# Fitting a nanobody to an Immunity protein 35 domain

The chemical problem at this site was to match a mixed surface: a strand with backbone groups available for hydrogen bonding, a neighboring helix bearing both greasy and acidic side chains, and an acidic tail. The target was an Immunity protein 35 domain-containing protein from Catenulispora sp., and the binder was a nanobody. Every structure and outcome here came from a predictive model and its assessment of the interface, and none was checked by experiment.

Target sequence: MPLETALPLDPAAPAAVLPPGAERESVLSYLRSAAQILITTAKAPDVFAAEAGDIVPMGLRSDGAWVWTDAHGYYLDRYGIVTDQAFLEHIRRREYVCAQLDTEACAAVLDQFYTAGEAI

Starting nanobody: QVQLVESGGGLVQAGDSLRLSCAASGLTGRIHRMGWFRQAPGREREFVASINDGGTTSYGTDSVKGRFAISRDNAKNTMYLQMNSLKPEDTAVYYCAAIVLDEDGLFYQYWGQGTQVTVSS

In silico complex, binder last:
Amino acid sequence: MPLETALPLDPAAPAAVLPPGAERESVLSYLRSAAQILITTAKAPDVFAAEAGDIVPMGLRSDGAWVWTDAHGYYLDRYGIVTDQAFLEHIRRREYVCAQLDTEACAAVLDQFYTAGEAI
Amino acid sequence: QVQLVESGGGLVQAGDSLRLSCAASGLTGRIHRMGWFRQAPGREREFVASINDGGTTSYGTDSVKGRFAISRDNAKNTMYLQMNSLKPEDTAVYYCAAIVLDEDGLFYQYWGQGTQVTVSS
């Protein structure tokens, strides 16, 4: 299956908001339970609170079909922001059940992600 | 602590060659992939080349293909970038990156601090 990368927050674009409630909690659990395909201690500033310093985590996660950063969970948790509607629809089609990857599958996703030219 | 140290940068004239090195130390596991990236002033960081633990290489756009060659010495945990026929457009800070698979099956990314390459006409 082709690998998709969830779009990052674009501060110049309108942000969709997922209101507090059961769906936000289920999506957050999905984003945060997935395999960590790449771990880094690097952090980014919060685009809405840059004075707080570099507090946004930037590790990579995957369910085998999509790759996203821990920043997606951060912005959803703090602001309710969803940055990629197709990714949200993917999670909905999965009924909020995140596929888990073993080390071999994580390596395969990493190689595919890196070949697409993404630098983190 | 894992550290990546670049060396081999400097000031050269157009048409010259340079060889960059990236030495890894403090490893907690096996290097899964290493690569070179570059960033010129006012531009976004650009992928240059990578090599995986099986020796398979990948190169960025046509601007570097055929002029640059990546290689690695597994015994020394060192990666090299041979840069031939250098052009002023190659002027940038060159960064080494590595992905390390630790003993617990987790993949960690590390970056070097960068080495300056300046190509004058």

Numbering runs sequentially along each chain and follows no antibody scheme. At the start, the binder's CDR3 paired with the target's strand at Ile39 and reached the helix around Leu110, while CDR1 met the target's Asp111 and Tyr114. Each round made swaps in the best nanobody so far, the parent, and was judged against it.

## Round 1: L106Y/Q109L

In CDR3, Leu106 rested on the target's Ile39, while Gln109 touched Leu38, paired with the Ile39 backbone and hydrogen-bonded to Tyr114. Predicted binding was essentially unchanged, and the parent stayed. Tyr106 still lay on Ile39. Leu109 kept the backbone pairing and exchanged the Tyr114 bond for packing on the target's Thr40 and Ile120, perhaps an even trade.

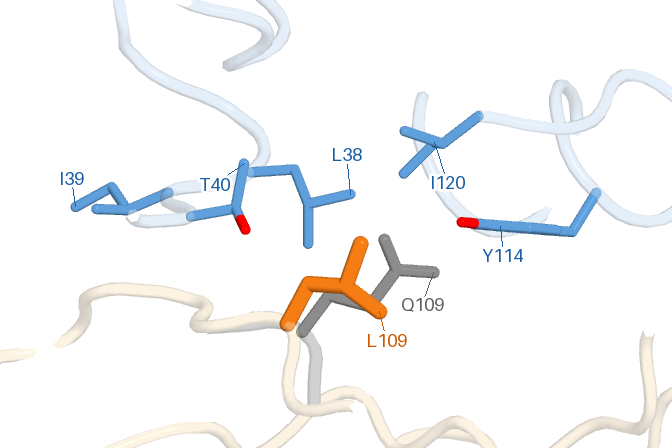
Q109L beside the target's Leu38, Thr40, Tyr114 and Ile120, with the old side chain gray, the new one orange and target residues blue. Here and below, any dashes link polar atoms that lie close in one sampled model; the text counts only contacts that most of the models share.

## Round 2: F107V/Q109Y

The binder's Phe107 lay among the target's Leu38, Thr103, Cys106, Ala107 and Leu110 and, like Gln109, paired with the Ile39 backbone. The double swap was far inferior by the score and was dropped. No reliable pose emerged, so either the lost ring at 107 or the added bulk at 109 could have been responsible.

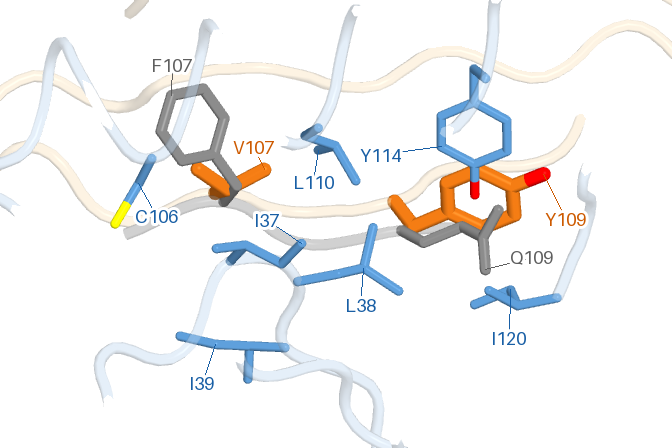
F107V/Q109Y near the target's Leu38, Ile39, Leu110 and Tyr114.

## Round 3: Y108F

Tyr108 of CDR3 leaned on the target's Ile39. Removing its hydroxyl left the modelled interface about as good, and the swap was not kept. Phe108 made the same contact, suggesting that the ring did the work, although the binder's Gln109 lost its bond to the target's Tyr114.

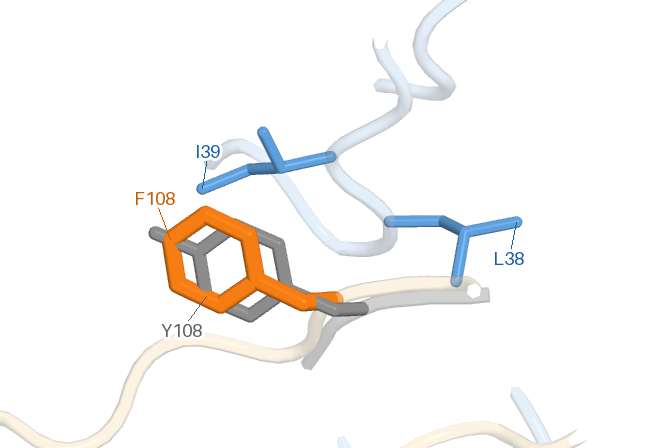
Y108F beside the target's Leu38 and Ile39.

## Round 4: F107I

Here the binder's Phe107, lodged between the target's Leu38 and the helix, was changed alone. Isoleucine was predicted to diminish binding sharply and was discarded. The model could not place the nanobody confidently. Hydrophobicity alone seemed insufficient, and a side chain branched close to the backbone may have fitted poorly where a flat ring had been.

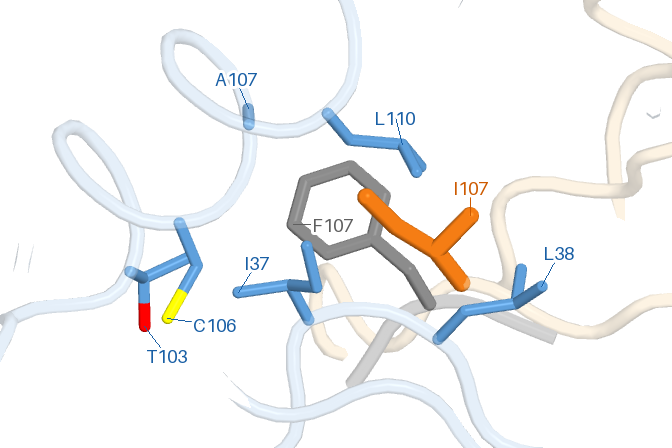
F107I among the target's Leu38, Thr103, Ala107 and Leu110.

## Round 5: F107A

The same ring, with its contacts to the target's Leu38 and helix, was cut back to a methyl group. This design was less likely to bind, by the model, and Phe107 stayed. The binder's Ala107 retained the backbone pairing with Ile39 but none of the packing. Since the penalty was milder than for isoleucine, an empty space was apparently easier to tolerate than a wrong shape.

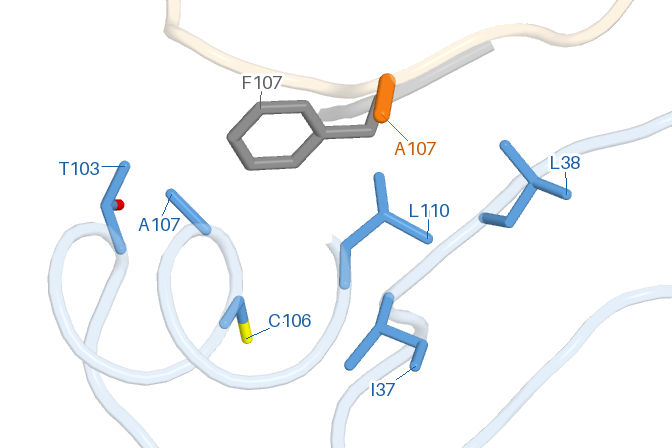
F107A facing the target's Leu38, Cys106 and Leu110.

## Round 6: I99T/L106W

Ile99 of CDR3 touched the target's Leu38, Leu110 and Tyr114, and Leu106 touched Ile39. The modelled interface deteriorated badly, leaving the parent in place. No dependable pose remained. Threonine plausibly suited that greasy patch poorly, but the bulky tryptophan could not be excluded as the cause.

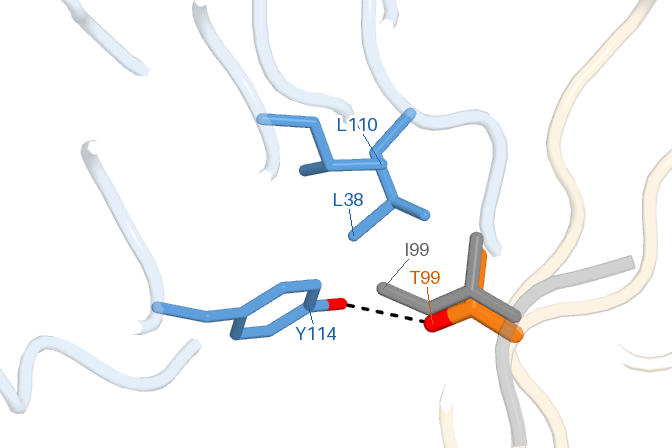
I99T near the target's Leu38, Leu110 and Tyr114.

## Round 7: R33L/A97L/I99Q

Arg33 in CDR1 formed a salt bridge with the target's Asp111 and lay against Tyr114. In CDR3, Ala97 had no stable contact, and Ile99 covered the hydrophobic patch. The trio was predicted to bind much more weakly and was rejected. With no convincing pose to inspect, lost charge, crowding at 97 and polarity at 99 all remained possible explanations.

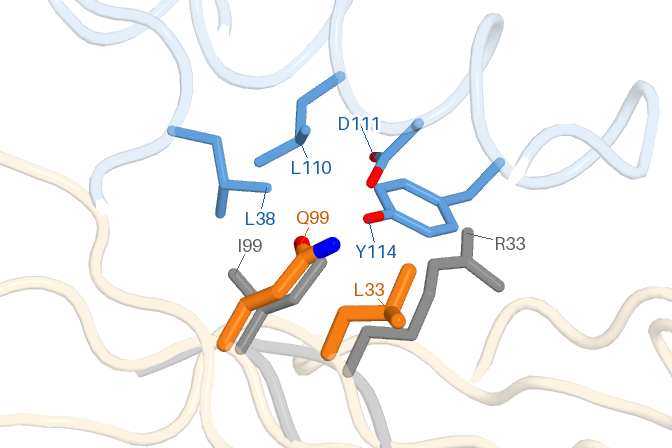
I99Q and R33L near the target's Leu38, Leu110, Asp111 and Tyr114.

## Round 8: Q109N

The binder's Gln109 touched the target's Leu38, paired with Ile39 and reached Tyr114. Shortening it made no real difference by the score, so glutamine remained. Asn109 kept the first two interactions and lost the Tyr114 hydrogen bond, which therefore seemed to contribute little.

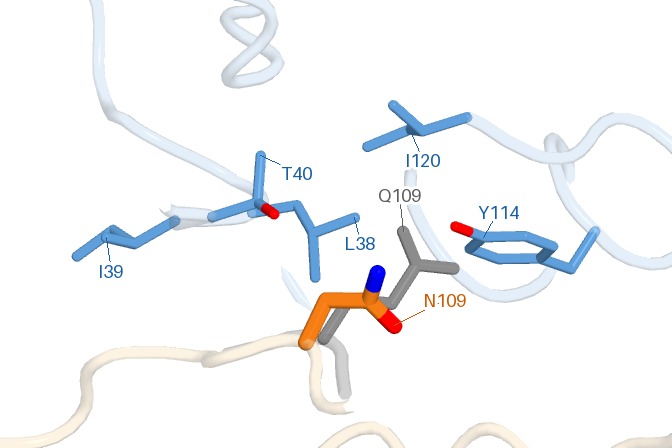
Q109N beside the target's Leu38, Ile39 and Tyr114.

## Round 9: F107Y/Y108G

The binder's Phe107 faced the target's Leu38 and helix, and Tyr108 lay on Ile39. With both changed, the nanobody was far less likely to bind, by the model, and was set aside. Its placement was uncertain. The added hydroxyl may have crowded the helix, or glycine may have loosened the paired strand.

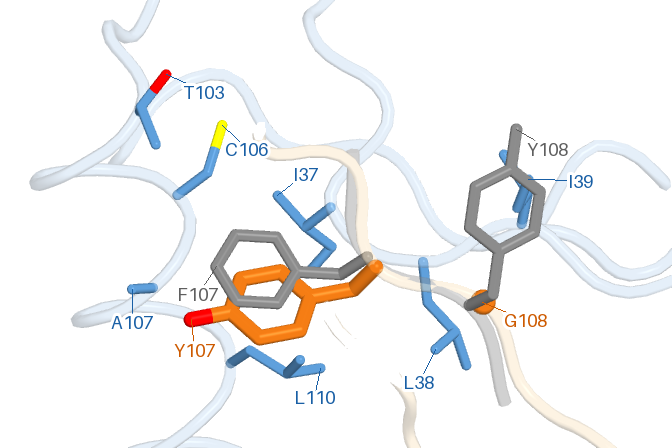
F107Y/Y108G near the target's Leu38, Ile39, Ala107 and Leu110.

## Round 10: H32Y/A97K/L106Y

His32 in CDR1 hydrogen-bonded to the target's Asp111, Ala97 made no lasting contact, and Leu106 sat on Ile39. The combination was predicted to boost binding and became the parent.

Tyr32 and Tyr106 preserved the old contacts, while Lys97 formed a salt bridge with the target's Glu118. The binder's framework Phe47 also met Glu118, and Gln109 lost its Tyr114 bond. Pairing a charge with the acidic tail was an appealing explanation, though the lysine was not tested alone.

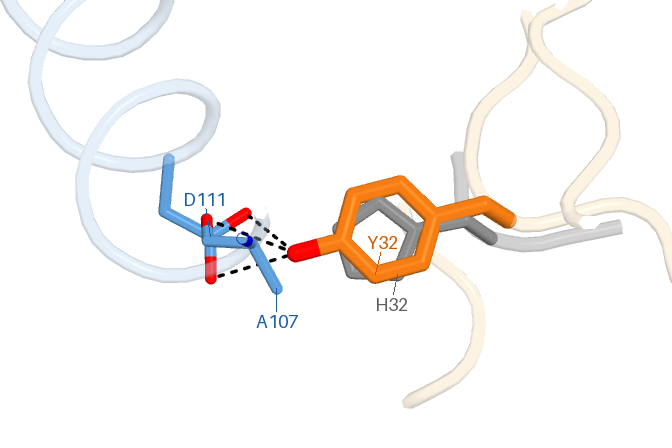
H32Y beside the target's Ala107 and Asp111.

## Round 11: Y106F

The binder's Tyr106 rested on the target's Ile39. The model rated phenylalanine about equal, and tyrosine was retained. Phe106 packed in the same place, and the binder's Tyr32 gained packing on the target's Asp111. The hydroxyl at 106 appeared dispensable.

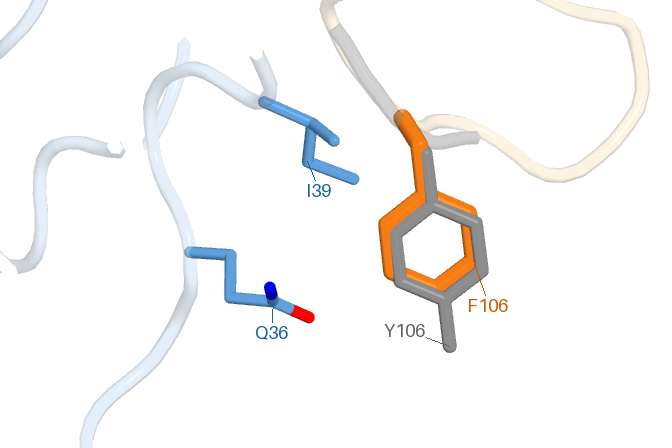
Y106F beside the target's Gln36 and Ile39.

## Round 12: R33L

In this parent, the binder's Arg33 packed on the target's Tyr114 without a steady salt bridge. Leucine was inferior by the score and was not adopted. It touched Tyr114 too, so the contacts did not explain the loss. Arginine's charge may have helped at a distance, with the target's Asp111 and Glu118 nearby.

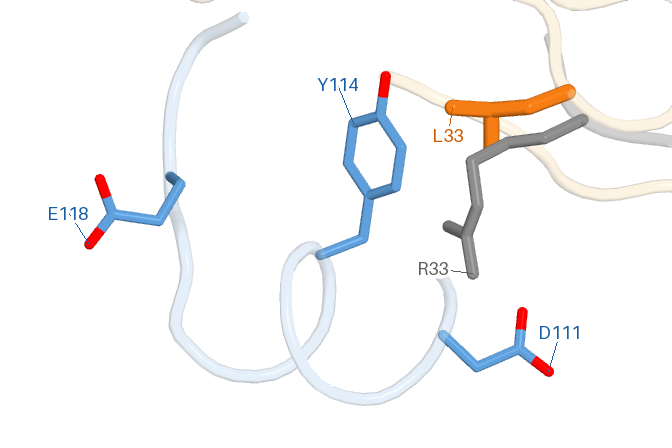
R33L near the target's Asp111, Tyr114 and Glu118.

## Round 13: F107H

The binder's Phe107 now touched the target's Leu38, Ala107 and Leu110 and paired with Ile39. With histidine the modelled interface improved, and this design became the parent.

His107 kept the pairing and helix contacts but left Leu38. The binder's Tyr32, Tyr106 and Gln109 gained packing on the target's Tyr114, Thr103 and Thr40, respectively. A smaller ring, still flat and unbranched near the backbone, may have let the surrounding residues settle closer.

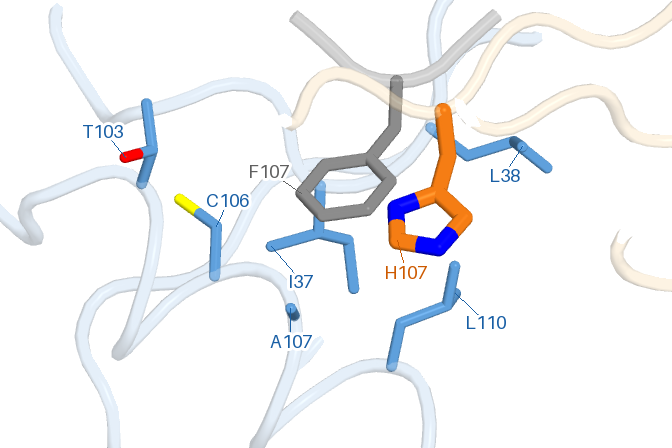
F107H among the target's Leu38, Thr103, Ala107 and Leu110.

## Round 14: G105P/Y108S/Q109L

In CDR3, Gly105 grazed the target's Thr103, Tyr108 lay on Ile39, and Gln109 packed on Leu38 and Thr40 while bonding through its backbone to Ile39 and Thr40. These swaps were predicted to diminish binding greatly and were abandoned.

The nanobody adopted a different pose. Pro105 had no stable contact, Ser108 only brushed the strand, and Leu109 touched the target's Leu38 and Tyr114 without its backbone bonds. Proline's rigidity or the missing ring could have upset the pairing.

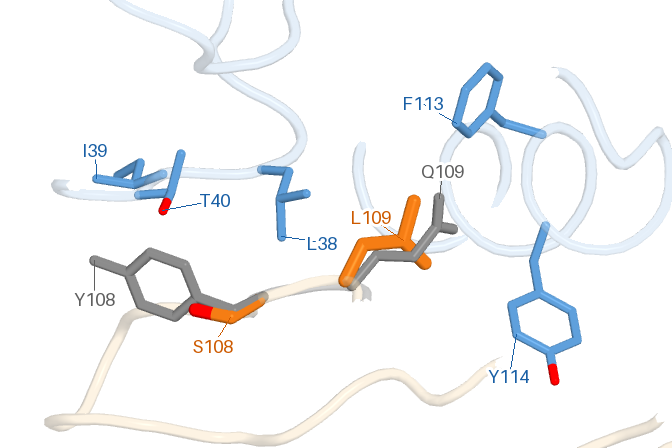
Q109L and Y108S near the target's Leu38, Ile39, Thr40 and Tyr114, with the old binder laid onto the new pose.

## Round 15: Y108F/Q109L

The binder's Tyr108 again started on the target's Ile39, with Gln109 against Leu38 and Thr40 and bonded to the strand. The resulting nanobody was predicted to bind much more tightly and took over as parent.

Phe108 stayed on Ile39, and Leu109 kept glutamine's contacts while adding the target's Ile120. The binder's Arg33 gained a salt bridge with Glu118, and its framework Phe37 packed on Glu118 and Ala119, though Phe47 left Ala119. Both swaps had appeared in neutral rounds earlier, so the gain probably depended on their combination or on the newer parent, where leucine may have helped hold the target's tail.

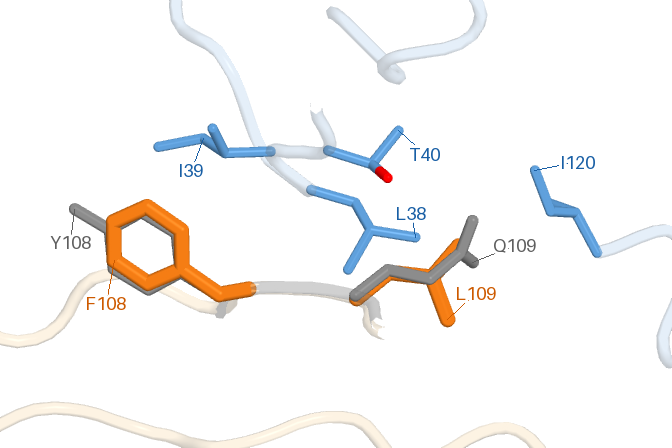
Y108F/Q109L beside the target's Leu38, Ile39, Thr40 and Ile120.

## Round 16: K97A/V100A/H107F

The binder's Lys97 bridged to the target's Glu118, hydrogen-bonded to Tyr114 and the Ile120 backbone, and packed on Ile120. Val100 had no steady partner, and His107 met Ile39, Ala107 and Leu110. The modelled interface deteriorated markedly, and the parent stood.

Neither alanine held the target, while Phe107 reproduced histidine's contacts. The binder's Arg33 and Phe37 lost their hold on Glu118, and Phe47 replaced Phe37 on Ala119. Losing lysine plausibly loosened the tail, although the other swaps may have contributed.

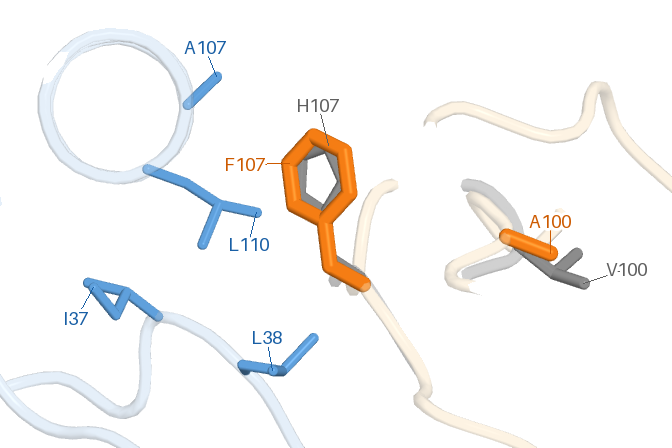
H107F and V100A, with the target's Leu38, Ala107 and Leu110.

## Round 17: R33Y/K97F/D104S

The binder's Arg33 and Lys97 both engaged the target's Glu118 and Tyr114, with lysine also holding Ile120, while Asp104 in CDR3 skimmed Thr103. The variant proved far inferior by the score and went no further.

Tyr33 hydrogen-bonded to the target's Asp111 and packed on Tyr114, but Phe97 and Ser104 found no stable partners. The binder's Phe37 lost Glu118 and Ile120, and Tyr32 exchanged packing on Tyr114 for Asp111. The new hydrogen bond presumably could not replace the lost charge pairing.

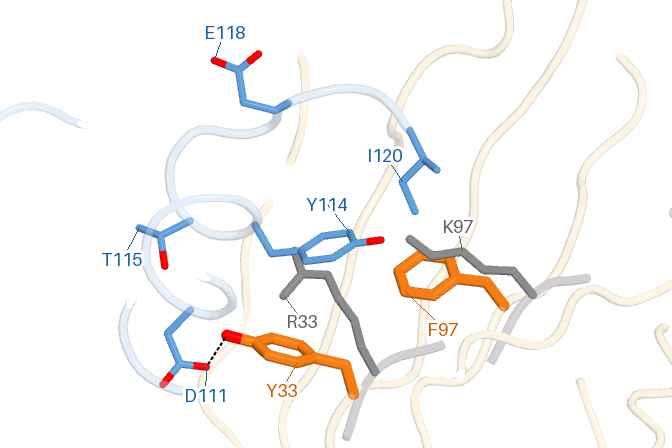
R33Y and K97F near the target's Asp111, Tyr114, Glu118 and Ile120.

## Round 18: F108G

The binder's Phe108 packed only on the target's Ile39. Glycine made the nanobody much less likely to bind, by the model, and was rejected.

Gly108 lost contact and the pose shifted. The binder's Arg33 switched from the target's Glu118 to Asp111, Tyr32 lost Asp111 and Tyr114, and Gly35 and Phe37 met Tyr114. The ring probably helped keep CDR3 in register, whereas glycine both removed packing and freed the backbone.

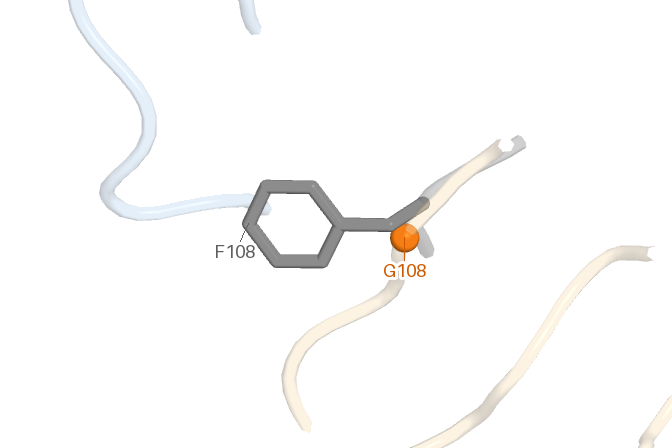
F108G, with the old binder laid onto the new pose and no target residue close enough to draw.

## The best design

The round 15 nanobody, carrying H32Y/A97K/L106Y/F107H/Y108F/Q109L, was the best overall. It was far superior to the start by the score, with a confidently modelled interface.

Final nanobody: QVQLVESGGGLVQAGDSLRLSCAASGLTGRIYRMGWFRQAPGREREFVASINDGGTTSYGTDSVKGRFAISRDNAKNTMYLQMNSLKPEDTAVYYCKAIVLDEDGYHFLYWGQGTQVTVSS

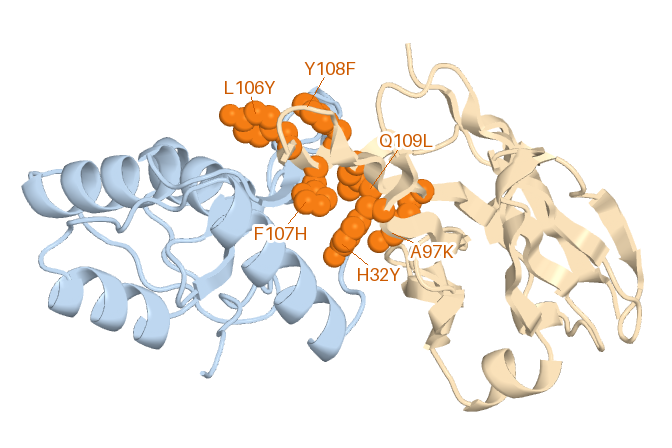
The whole final complex, with the target pale blue, the binder pale orange and side chains that differ from the start as orange spheres.

## What this target wants from a binder

The predictions favored a CDR3 whose backbone paired with the target's Ile39 through positions 107 and 109. They preferred a compact, flat ring at 107, histidine over phenylalanine, against the target's Ala107 and Leu110. Position 108 suited an aromatic ring on Ile39, while 106 accepted leucine, phenylalanine or tyrosine. The best design also placed Ile99 against the target's Leu38 and Tyr114, and Leu109 between Leu38 and Ile120.

Toward the target's tail, the predictions favored positive charge at binder positions 33 and 97, both pairing with Glu118. The binder's Phe37, Phe47 and Ser50 supported that region, and Tyr32 hydrogen-bonded to the target's Asp111.

The model most clearly disfavored isoleucine or alanine at 107, glycine at 108 and leucine at 33. Polar residues at 99, proline at 105 and removal of Lys97 also looked worth avoiding, though that evidence came only from combined swaps.